# Designing a minibinder against acyloxyacyl hydrolase

The target is acyloxyacyl hydrolase from Gammaproteobacteria, possibly a single domain of it: MKSIISLLTLTFSLCISLAHADNYVSDAKVDELIANMLLKNTLGLRYGSPSSKQVVPINTKEVYIQHRLHPITGSLITPAFELSVSQLNVGEEKGYVYGFGPAMSIPIGGSNGNLHFTAHGKVHYLTRDDFGRKRYGGPVQWTYGFGIKSNLTINTFASYMWQHMSNGDVYEYNPALETHTITLGINF

The starting binder has 68 residues: MTEEEEGREKIAFLRRELKKVVNGIMKEQGITSDEGVPQIDPAVLWDHHKALVAEFEAMAAARRAAAQ

Backbone model:
């Protein structure tokens, strides 16, 4: 019995060792896998500008963190959780926005697999919802966005997203805000 | 060894060992081009990568203990 257990242990160890013989995957592709799996945390800076004409200038400046979670088994989806703080500038008025919610990414190709489709959905809390010429109706808003992320180095990236913020008509006013958003960030 | 040097060593270790894991999975699944790497279940790769990180951290901790 002990000899059979020792043989089985050796057999399993040898099988694991033999799995490494060939050279099918490039070093650059391995680096992209490391970037996506080892560096689970993200700190990023977003700048948003409206996708349509506005009665006053509008922009957003946002700092966010994400933490990537275990990929969904049998899929290409890597979920994450995001927390964010932004400054919403509407003409001469400014307010702050706190946000949290799920995010996700899917590899879509690119040079050595560096491109990802990304999306997020957040609950936003506005410290003010009345900016004079723009009124968002209430402090609670729903935000979703999707776009493309490009890893630039093992630990840096840039992205573009289209985002939509609205209150879903639960308040009297719901003008919404759609933005073109660019991001620079680091993973760690 | 400094913290920066240990970090570079960790990345080098992961490059070497993860490449072996991916090549092995590709061979078992009949994937012959690295354009096929996305066909590998990301959860499987994540679990292997986590095991490799744990292996490196154990070696690094043992080295630090020996150095006092």
């Amino acid at each position: 019995m002990k000899s059979i257990i020792s043989l089985l242990t050796l057999t399993f160890s040898l099988c694991i060792s033999l799995a490494h013989a060939d050279n099918y995957v490039s070093d650059a592709k391995v680096d992209e896998l490391i970037a996506n799996m080892l560096l689970k945390n993200t700190l990023g800076l977003r700048y948003g500008s409206p996708s349509s004409k506005q009665v006053v200038p509008i922009n957003t400046k946002e700092v966010y963190i994400q933490h990537r979670l275990h990929p969904i088994t049998g899929s290409l989806i890597t979920p994450a959780f995001e927390l964010s703080v932004s400054q919403l500038n509407v003409g001469e008025e400014k307010g702050y926005v706190y946000g949290f919610g799920p995010a996700m990414s899917i590899p879509i190709g690119g040079s050595n697999g560096n491109l990802h489709f990304t999306a997020h959905g957040k609950v936003h809390y506005l410290t003010r919802d009345d900016f004079g010429r723009k009124r968002y109706g209430g402090p609670v808003q729903w935000t979703y966005g999707f776009g493309i992320k490009s890893n630039l180095t093992i630990n840096t990236f840039a992205s573009y997203m289209w985002q939509h913020m609205s209150n879903g008509d639960v308040y009297e006013y719901n003008p919404a805000l759609e933005t073109h958003t660019i991001t620079l960030g680091i993973n760690f | 060894m400094t913290e920066e040097e240990e970090g570079r060593e960790k990345i080098a270790f992961l490059r070497r060992e993860l490449k072996k894991v991916v090549n092995g999975i590709m061979k078992e699944q009949g994937i012959t081009s690295d354009e096929g790497v996305p066909q590998i279940d990301p959860a499987v790769l994540w679990d292997h990568h986590k095991a490799l990180v744990a292996e490196f951290e154990a070696m690094a901790a043992a080295r630090r203990a020996a150095a006092q």

All structures and outcomes here are model predictions, not laboratory measurements.

The site centres on a target helix bearing hydrophobic Val30, Leu33, Ile34, Met37 and Leu38 alongside charged Asp27, Lys29 and Asp31. Binder helices 1 and 2 meet this helix and the preceding target loop, Asn23 to Ser26. Binder helix 3 covers its far end and the loop around target Pro71. Each mutant changes the best binder so far, called the current lead.

## The target helix and its preceding loop

The first mutant has arginine in place of both Lys19 and Met26, and phenylalanine in place of His49. Predicted binding is greatly reduced. Originally, binder Lys19 pairs with target Asp27, binder Met26 rests on target Tyr24 and Val25, and binder His49 meets target Met37 and Leu38. The mutant cannot be placed reliably, and no single change can be blamed.

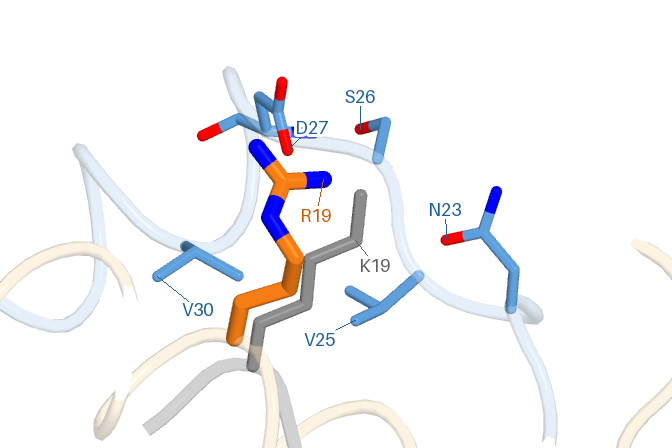
Arginine (orange) in place of Lys19 (gray), overlaid on the earlier pose, with target residues including Asp27 and Val30 in blue. In every panel, a dashed line is a polar contact in that particular model; the text counts only contacts that most of the models share.

Tyrosine in place of Ile11, isoleucine in place of Thr32 and aspartate in place of Val37 are predicted to impair binding severely. No dependable complex emerges. Of the three original residues, only Val37 makes substantial contact, with target Val25, Lys29 and Leu33, so burying a charge there may be costly.

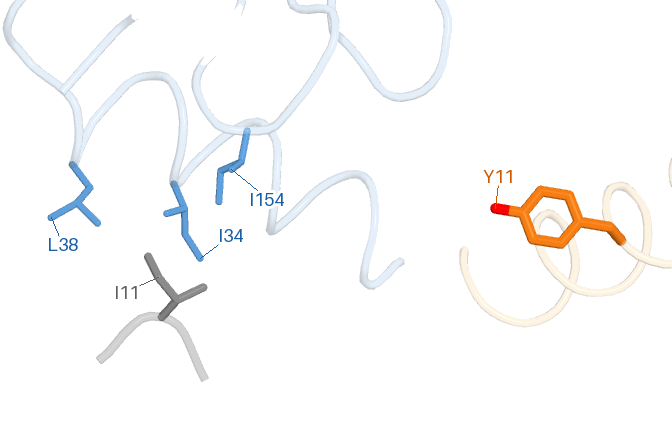
Tyrosine in place of Ile11, overlaid on the earlier pose near target Ile34, Leu38 and Ile154.

With lysine in place of Met26 alone, predicted binding is reduced. Methionine's hydrophobic contact with target Tyr24 and Val25 may matter in this version of the binder, though the mutant's placement is uncertain.

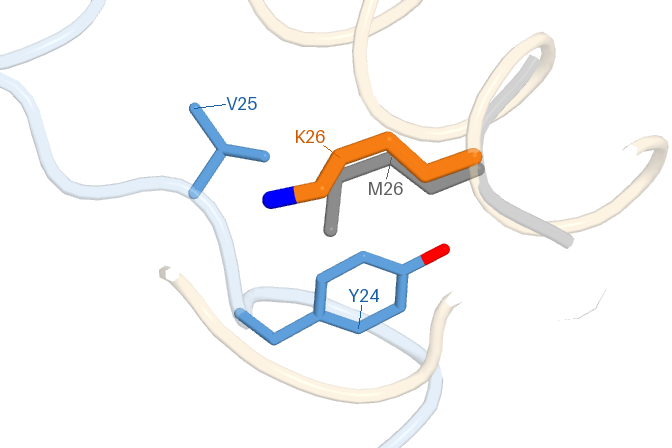
Lysine in place of Met26, beside target Tyr24 and Val25.

Isoleucine in place of Leu18 is predicted to improve binding greatly. Leucine touches target Val30, whereas isoleucine reaches both Val30 and Ile34. Branching nearer the backbone may fit this surface better in the present setting, without sacrificing hydrophobicity. This mutant becomes the current lead.

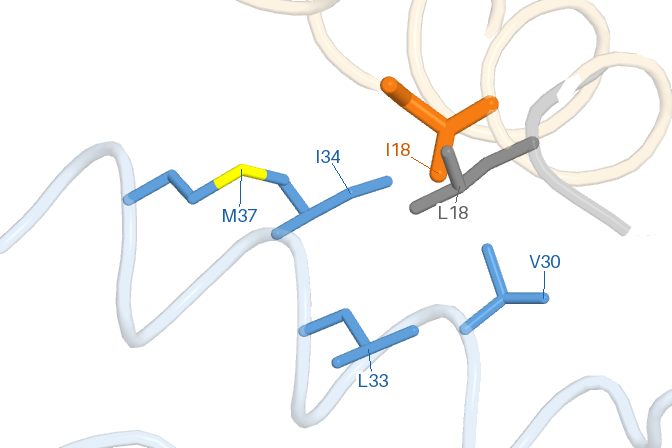
Isoleucine in place of Leu18, among target Val30, Leu33, Ile34 and Met37.

## The hydrophobic face and its margins

With lysine in place of Pro38, isoleucine in place of Leu45 and phenylalanine in place of His49, predicted binding is sharply reduced. The lysine hydrogen-bonds to the backbone of target Ile108, the isoleucine adds target Met37, and the phenylalanine keeps histidine's partners. Binder Val37 loses target Leu33 and binder Lys19 loses target Val25, but the contacts do not readily explain so large a drop.

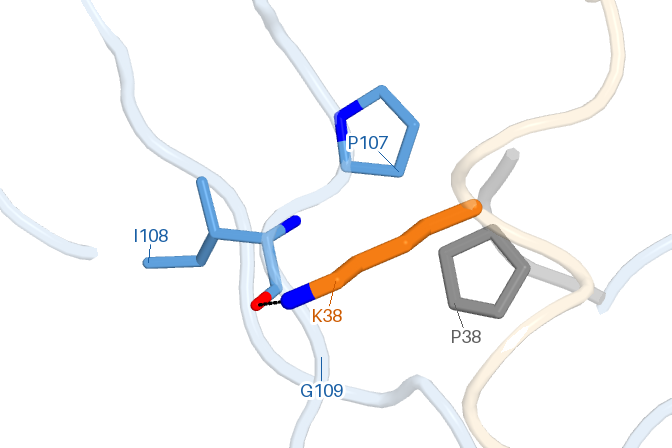
Lysine in place of Pro38, near target Pro107, Ile108 and Gly109.

Glutamate in place of Ile31, with arginine in place of both Leu45 and His49, is predicted to impair binding strongly. In the current lead, position 31 has no stable contact, while 45 and 49 cover target Leu33, Met37 and Leu38. Two positive charges probably suit that greasy patch poorly, although there is no trustworthy pose to inspect.

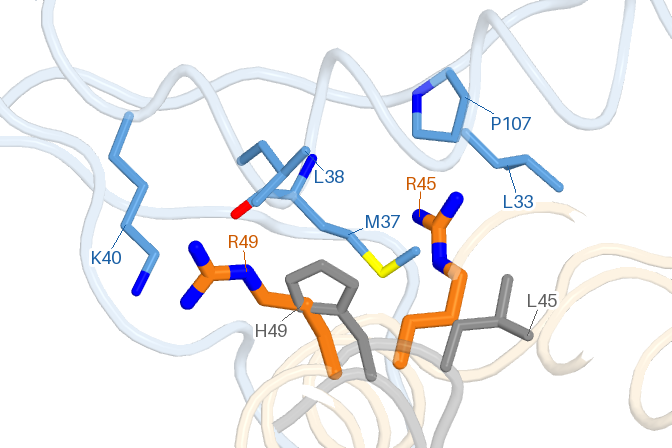
Arginines in place of Leu45 and His49, overlaid on the earlier pose near target Leu33, Met37 and Leu38.

Methionine in place of Lys10 greatly reduces predicted binding. The lysine has no lasting target partner and the mutant has no reliable placement, so contacts offer no explanation.

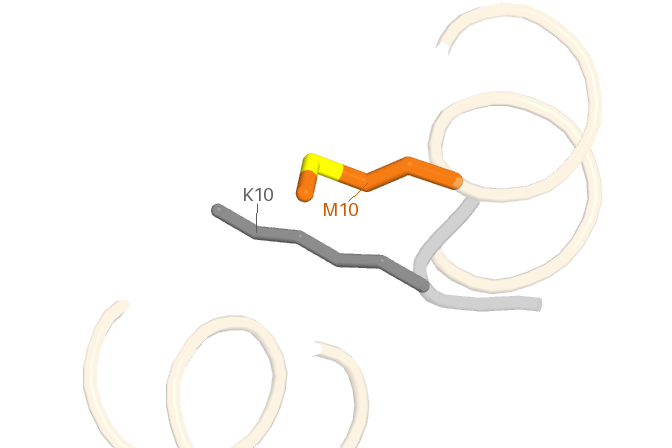
Methionine in place of Lys10, with no target residue close enough to draw.

Another mutant combines methionine in place of Leu14, histidine in place of Ile31 and glutamate in place of Asp47. Predicted binding is much reduced, and the complex is poorly defined. Binder Leu14 normally lies against target Ile34, and binder Asp47 hydrogen-bonds to target His70. Longer side chains might disturb either contact despite their similar chemistry.

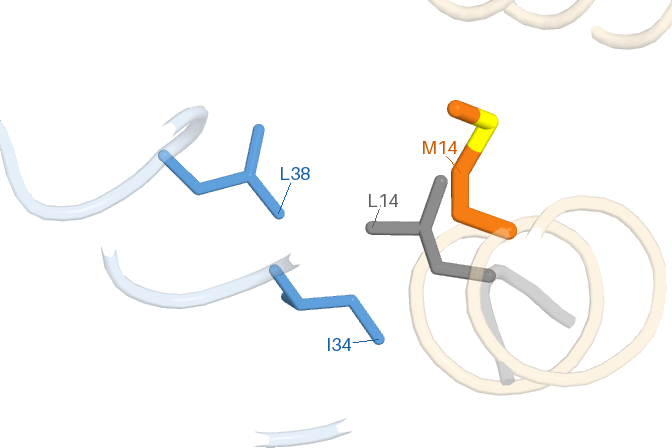
Methionine in place of Leu14, beside target Ile34 and Leu38.

## Binder helix 2 and its neighbours

Proline in place of Asp34 is predicted to impair binding severely. The aspartate hydrogen-bonds to both the backbone and side chain of target Ser26 and forms a salt bridge with target Lys29. Proline's ring can do neither and merely grazes target Tyr24, which suggests that a polar anchor has been lost.

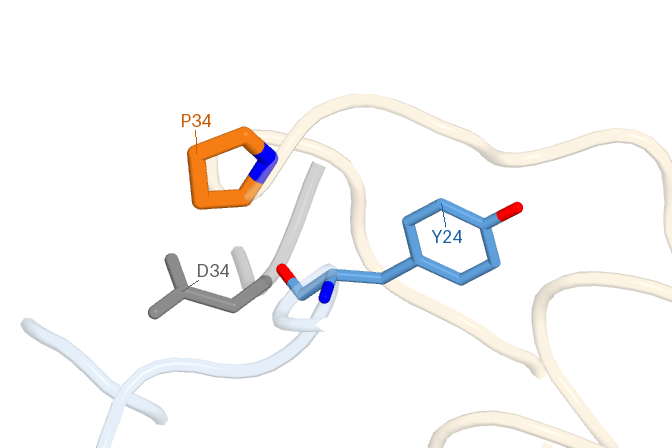
Proline in place of Asp34 near target Tyr24, with the old binder overlaid on the new pose.

With tyrosine in place of both Ile11 and Val22, and methionine in place of Asp34, predicted binding is greatly reduced. The binder shifts, and its Tyr11 hydrogen-bonds to target Asp31 while its Tyr22 spreads onto target Lys29 and Leu33. However, methionine cannot keep the hydrogen bonds to target Ser26, a loss that may outweigh these gains.

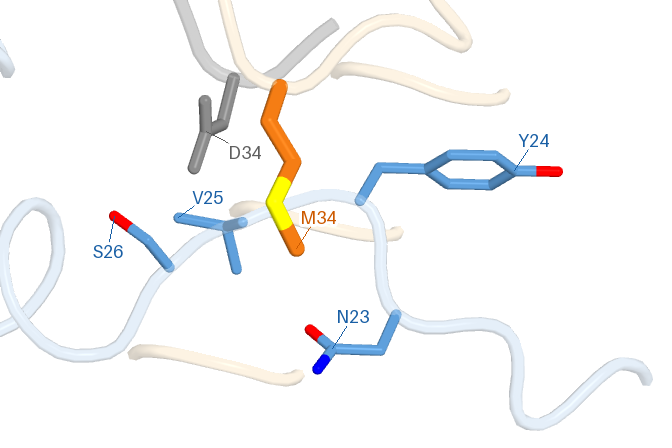
Methionine in place of Asp34 near target Tyr24 and Ser26, with the old binder overlaid on the new pose.

Lysine in place of Met26, serine in place of Pro38 and isoleucine in place of Leu45 together improve predicted binding. The lysine hydrogen-bonds to the backbone of target Asn23, the serine bonds to target Lys29, and position 45 trades target Leu33 for Met37. Binder Gln39 also gains a hydrogen bond to the backbone of target Pro107. These polar links may account for the gain. Lys26 was unfavourable alone, so context appears to matter. All three changes enter the current lead.

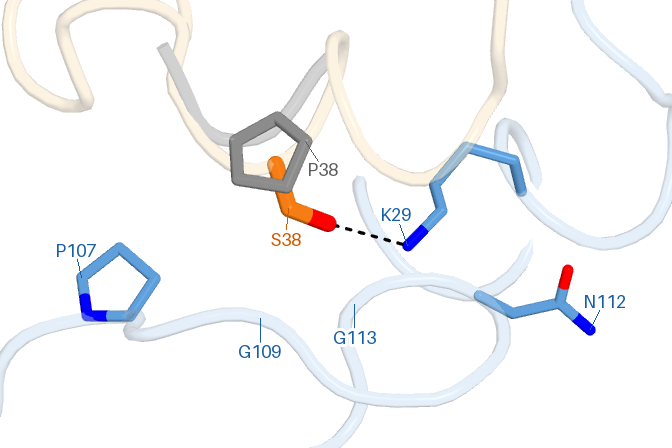
Serine in place of Pro38, near target Lys29, Pro107 and Gly109.

Next come leucine in place of Ile18, methionine in place of His49 and glutamate in place of Lys50. Predicted binding is improved, making this the current lead. The restored leucine touches target Val30 and Leu33 but releases Ile34. The flexible, nonpolar methionine covers target Ile34 as well as Met37 and Leu38, perhaps making isoleucine unnecessary at position 18. Position 50 has no stable contact before or after, and the three effects cannot be separated.

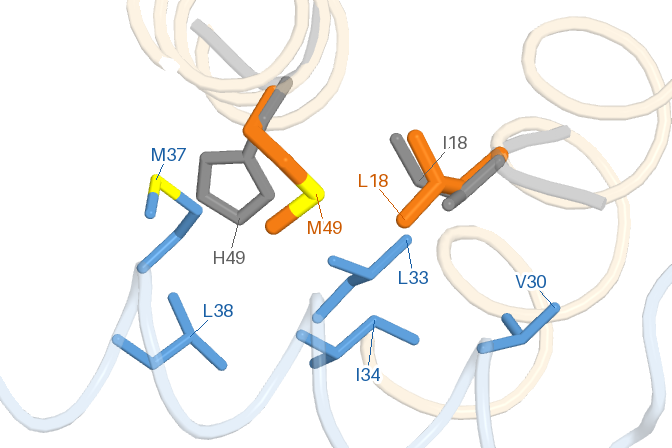
Leucine in place of Ile18 and methionine in place of His49, along target Val30, Leu33, Ile34, Met37 and Leu38.

Leucine in place of Val37 is predicted to impair binding. It keeps target Lys29 but loses target Val25, and the hydrogen bonds from binder Ser38 and Gln39 disappear. The extra bulk may nudge helix 2 out of position.

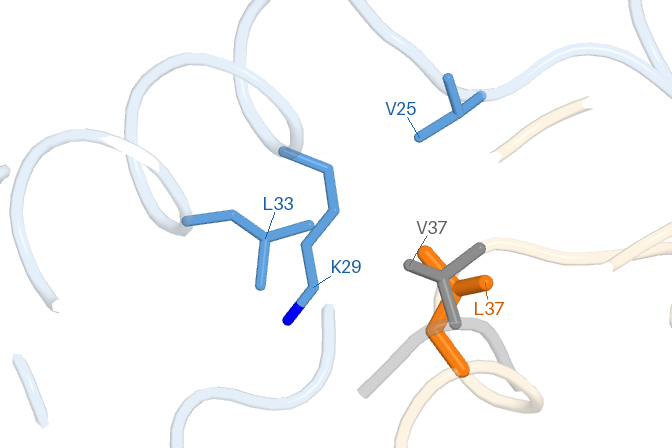
Leucine in place of Val37, beside target Val25, Lys29 and Leu33.

For alanine in place of Asp34, predicted binding is sharply reduced. Alanine only brushes target Asp22, and the hydrogen bonds to target Ser26 vanish, along with those from binder Ser38 and Gln39. Since alanine suits helices, this points to the missing carboxylate as the likely cause.

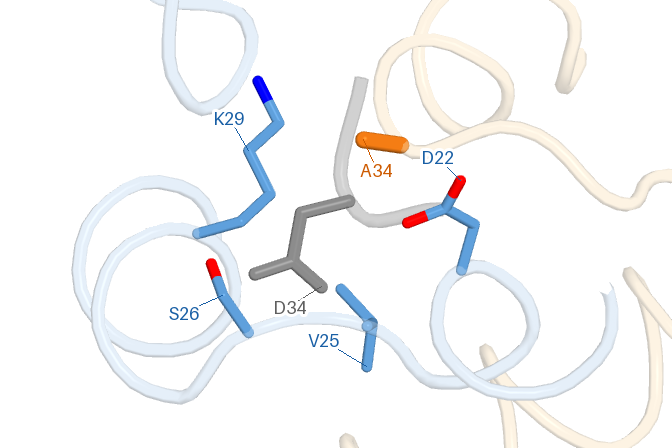
Alanine in place of Asp34, near target Asp22, Ser26 and Lys29.

## The polar rim and flanking loops

Serine in place of Arg15, histidine in place of Asp41 and leucine in place of Ala43 greatly reduce predicted binding. In the current lead, the arginine forms a salt bridge with target Asp31, the aspartate bonds to the backbone of target Gly74, and the alanine nestles against target Pro71 and Thr73. Lost polar contacts or crowding could be responsible, but the mutant's pose is too uncertain to tell.

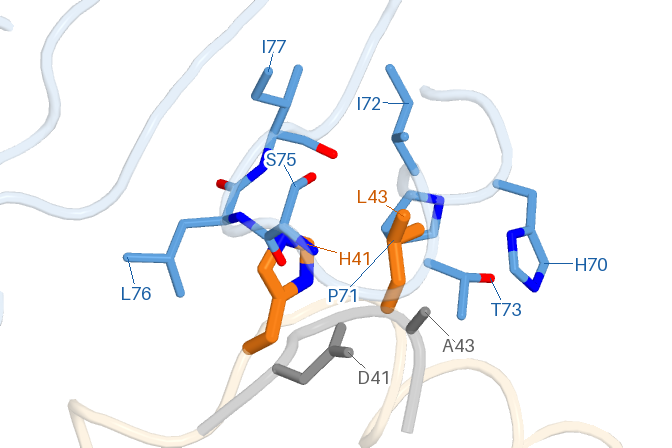
Leucine in place of Ala43 and histidine in place of Asp41, overlaid on the earlier pose near target His70, Pro71 and Thr73.

With glutamate in place of Lys27, predicted binding is essentially unchanged, and the current lead stays. This lysine pairs with target Asp22 in the starting design, but neither side chain has a steady partner now, which probably makes the charge reversal tolerable.

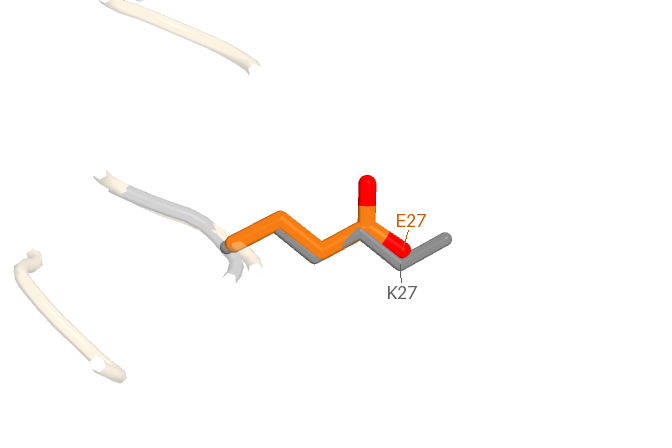
Glutamate in place of Lys27, with no target residue close enough to draw.

Lysine in place of Arg15, methionine in place of binder Asn23 and isoleucine in place of Glu50 are predicted to impair binding. The salt bridge to target Asp31 survives, and the isoleucine reaches target Met37. Position 23 gains a backbone hydrogen bond with target Asn23 but loses its bond to the backbone of target Val25, while binder Lys26 lets go of that loop. These losses may outweigh the added packing.

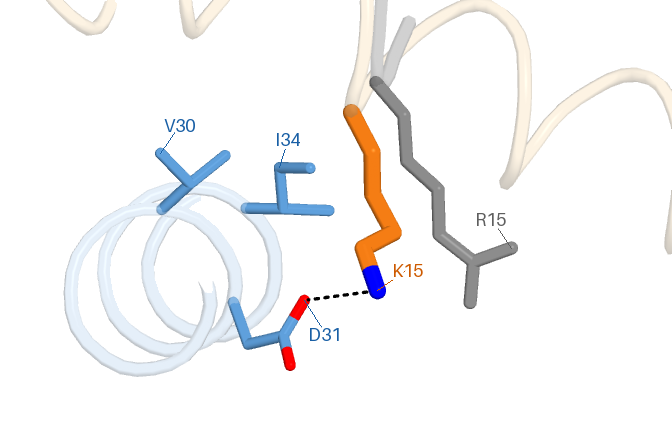
Lysine in place of Arg15, beside target Val30, Asp31 and Ile34.

## The whole interface

The best design differs from the start by Lys26, Ser38, Ile45, Met49 and Glu50, and its predicted binding is greatly improved.

Its sequence is: MTEEEEGREKIAFLRRELKKVVNGIKKEQGITSDEGVSQIDPAVIWDHMEALVAEFEAMAAARRAAAQ

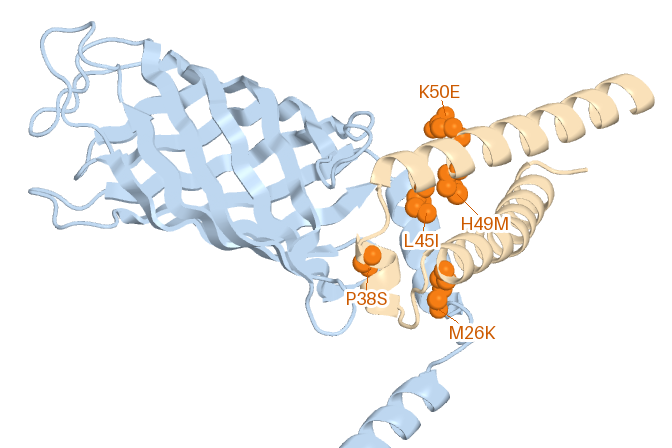
The final complex, with the target pale blue, the binder pale orange and side chains that differ from the start as orange spheres.

The predictions favour nonpolar, non-aromatic side chains along the target helix from Val30 to Leu38: binder Leu14, leucine or isoleucine at 18 and 45 depending on their neighbours, and Met49. Binder Val22 and Val37 cover target Val25, while binder Pro42, Ala43 and Trp46 meet the loop around target Pro71.

Around this core, they favour well-placed polar groups, most clearly binder Asp34 against target Ser26. Binder Arg15 and Lys19 complement target Asp31 and Asp27, and binder Asn23, Lys26, Ser38, Gln39, Asp41 and Asp47 supply hydrogen bonds, though most are never tested alone.

The predictions argue against removing the aspartate at 34, enlarging Val37 or, for unexplained reasons, putting methionine at 10. Combined changes also cast doubt on charges at 37, 45 and 49 and on phenylalanine at 49. Extra packing appears to help only when the polar anchors stay in place.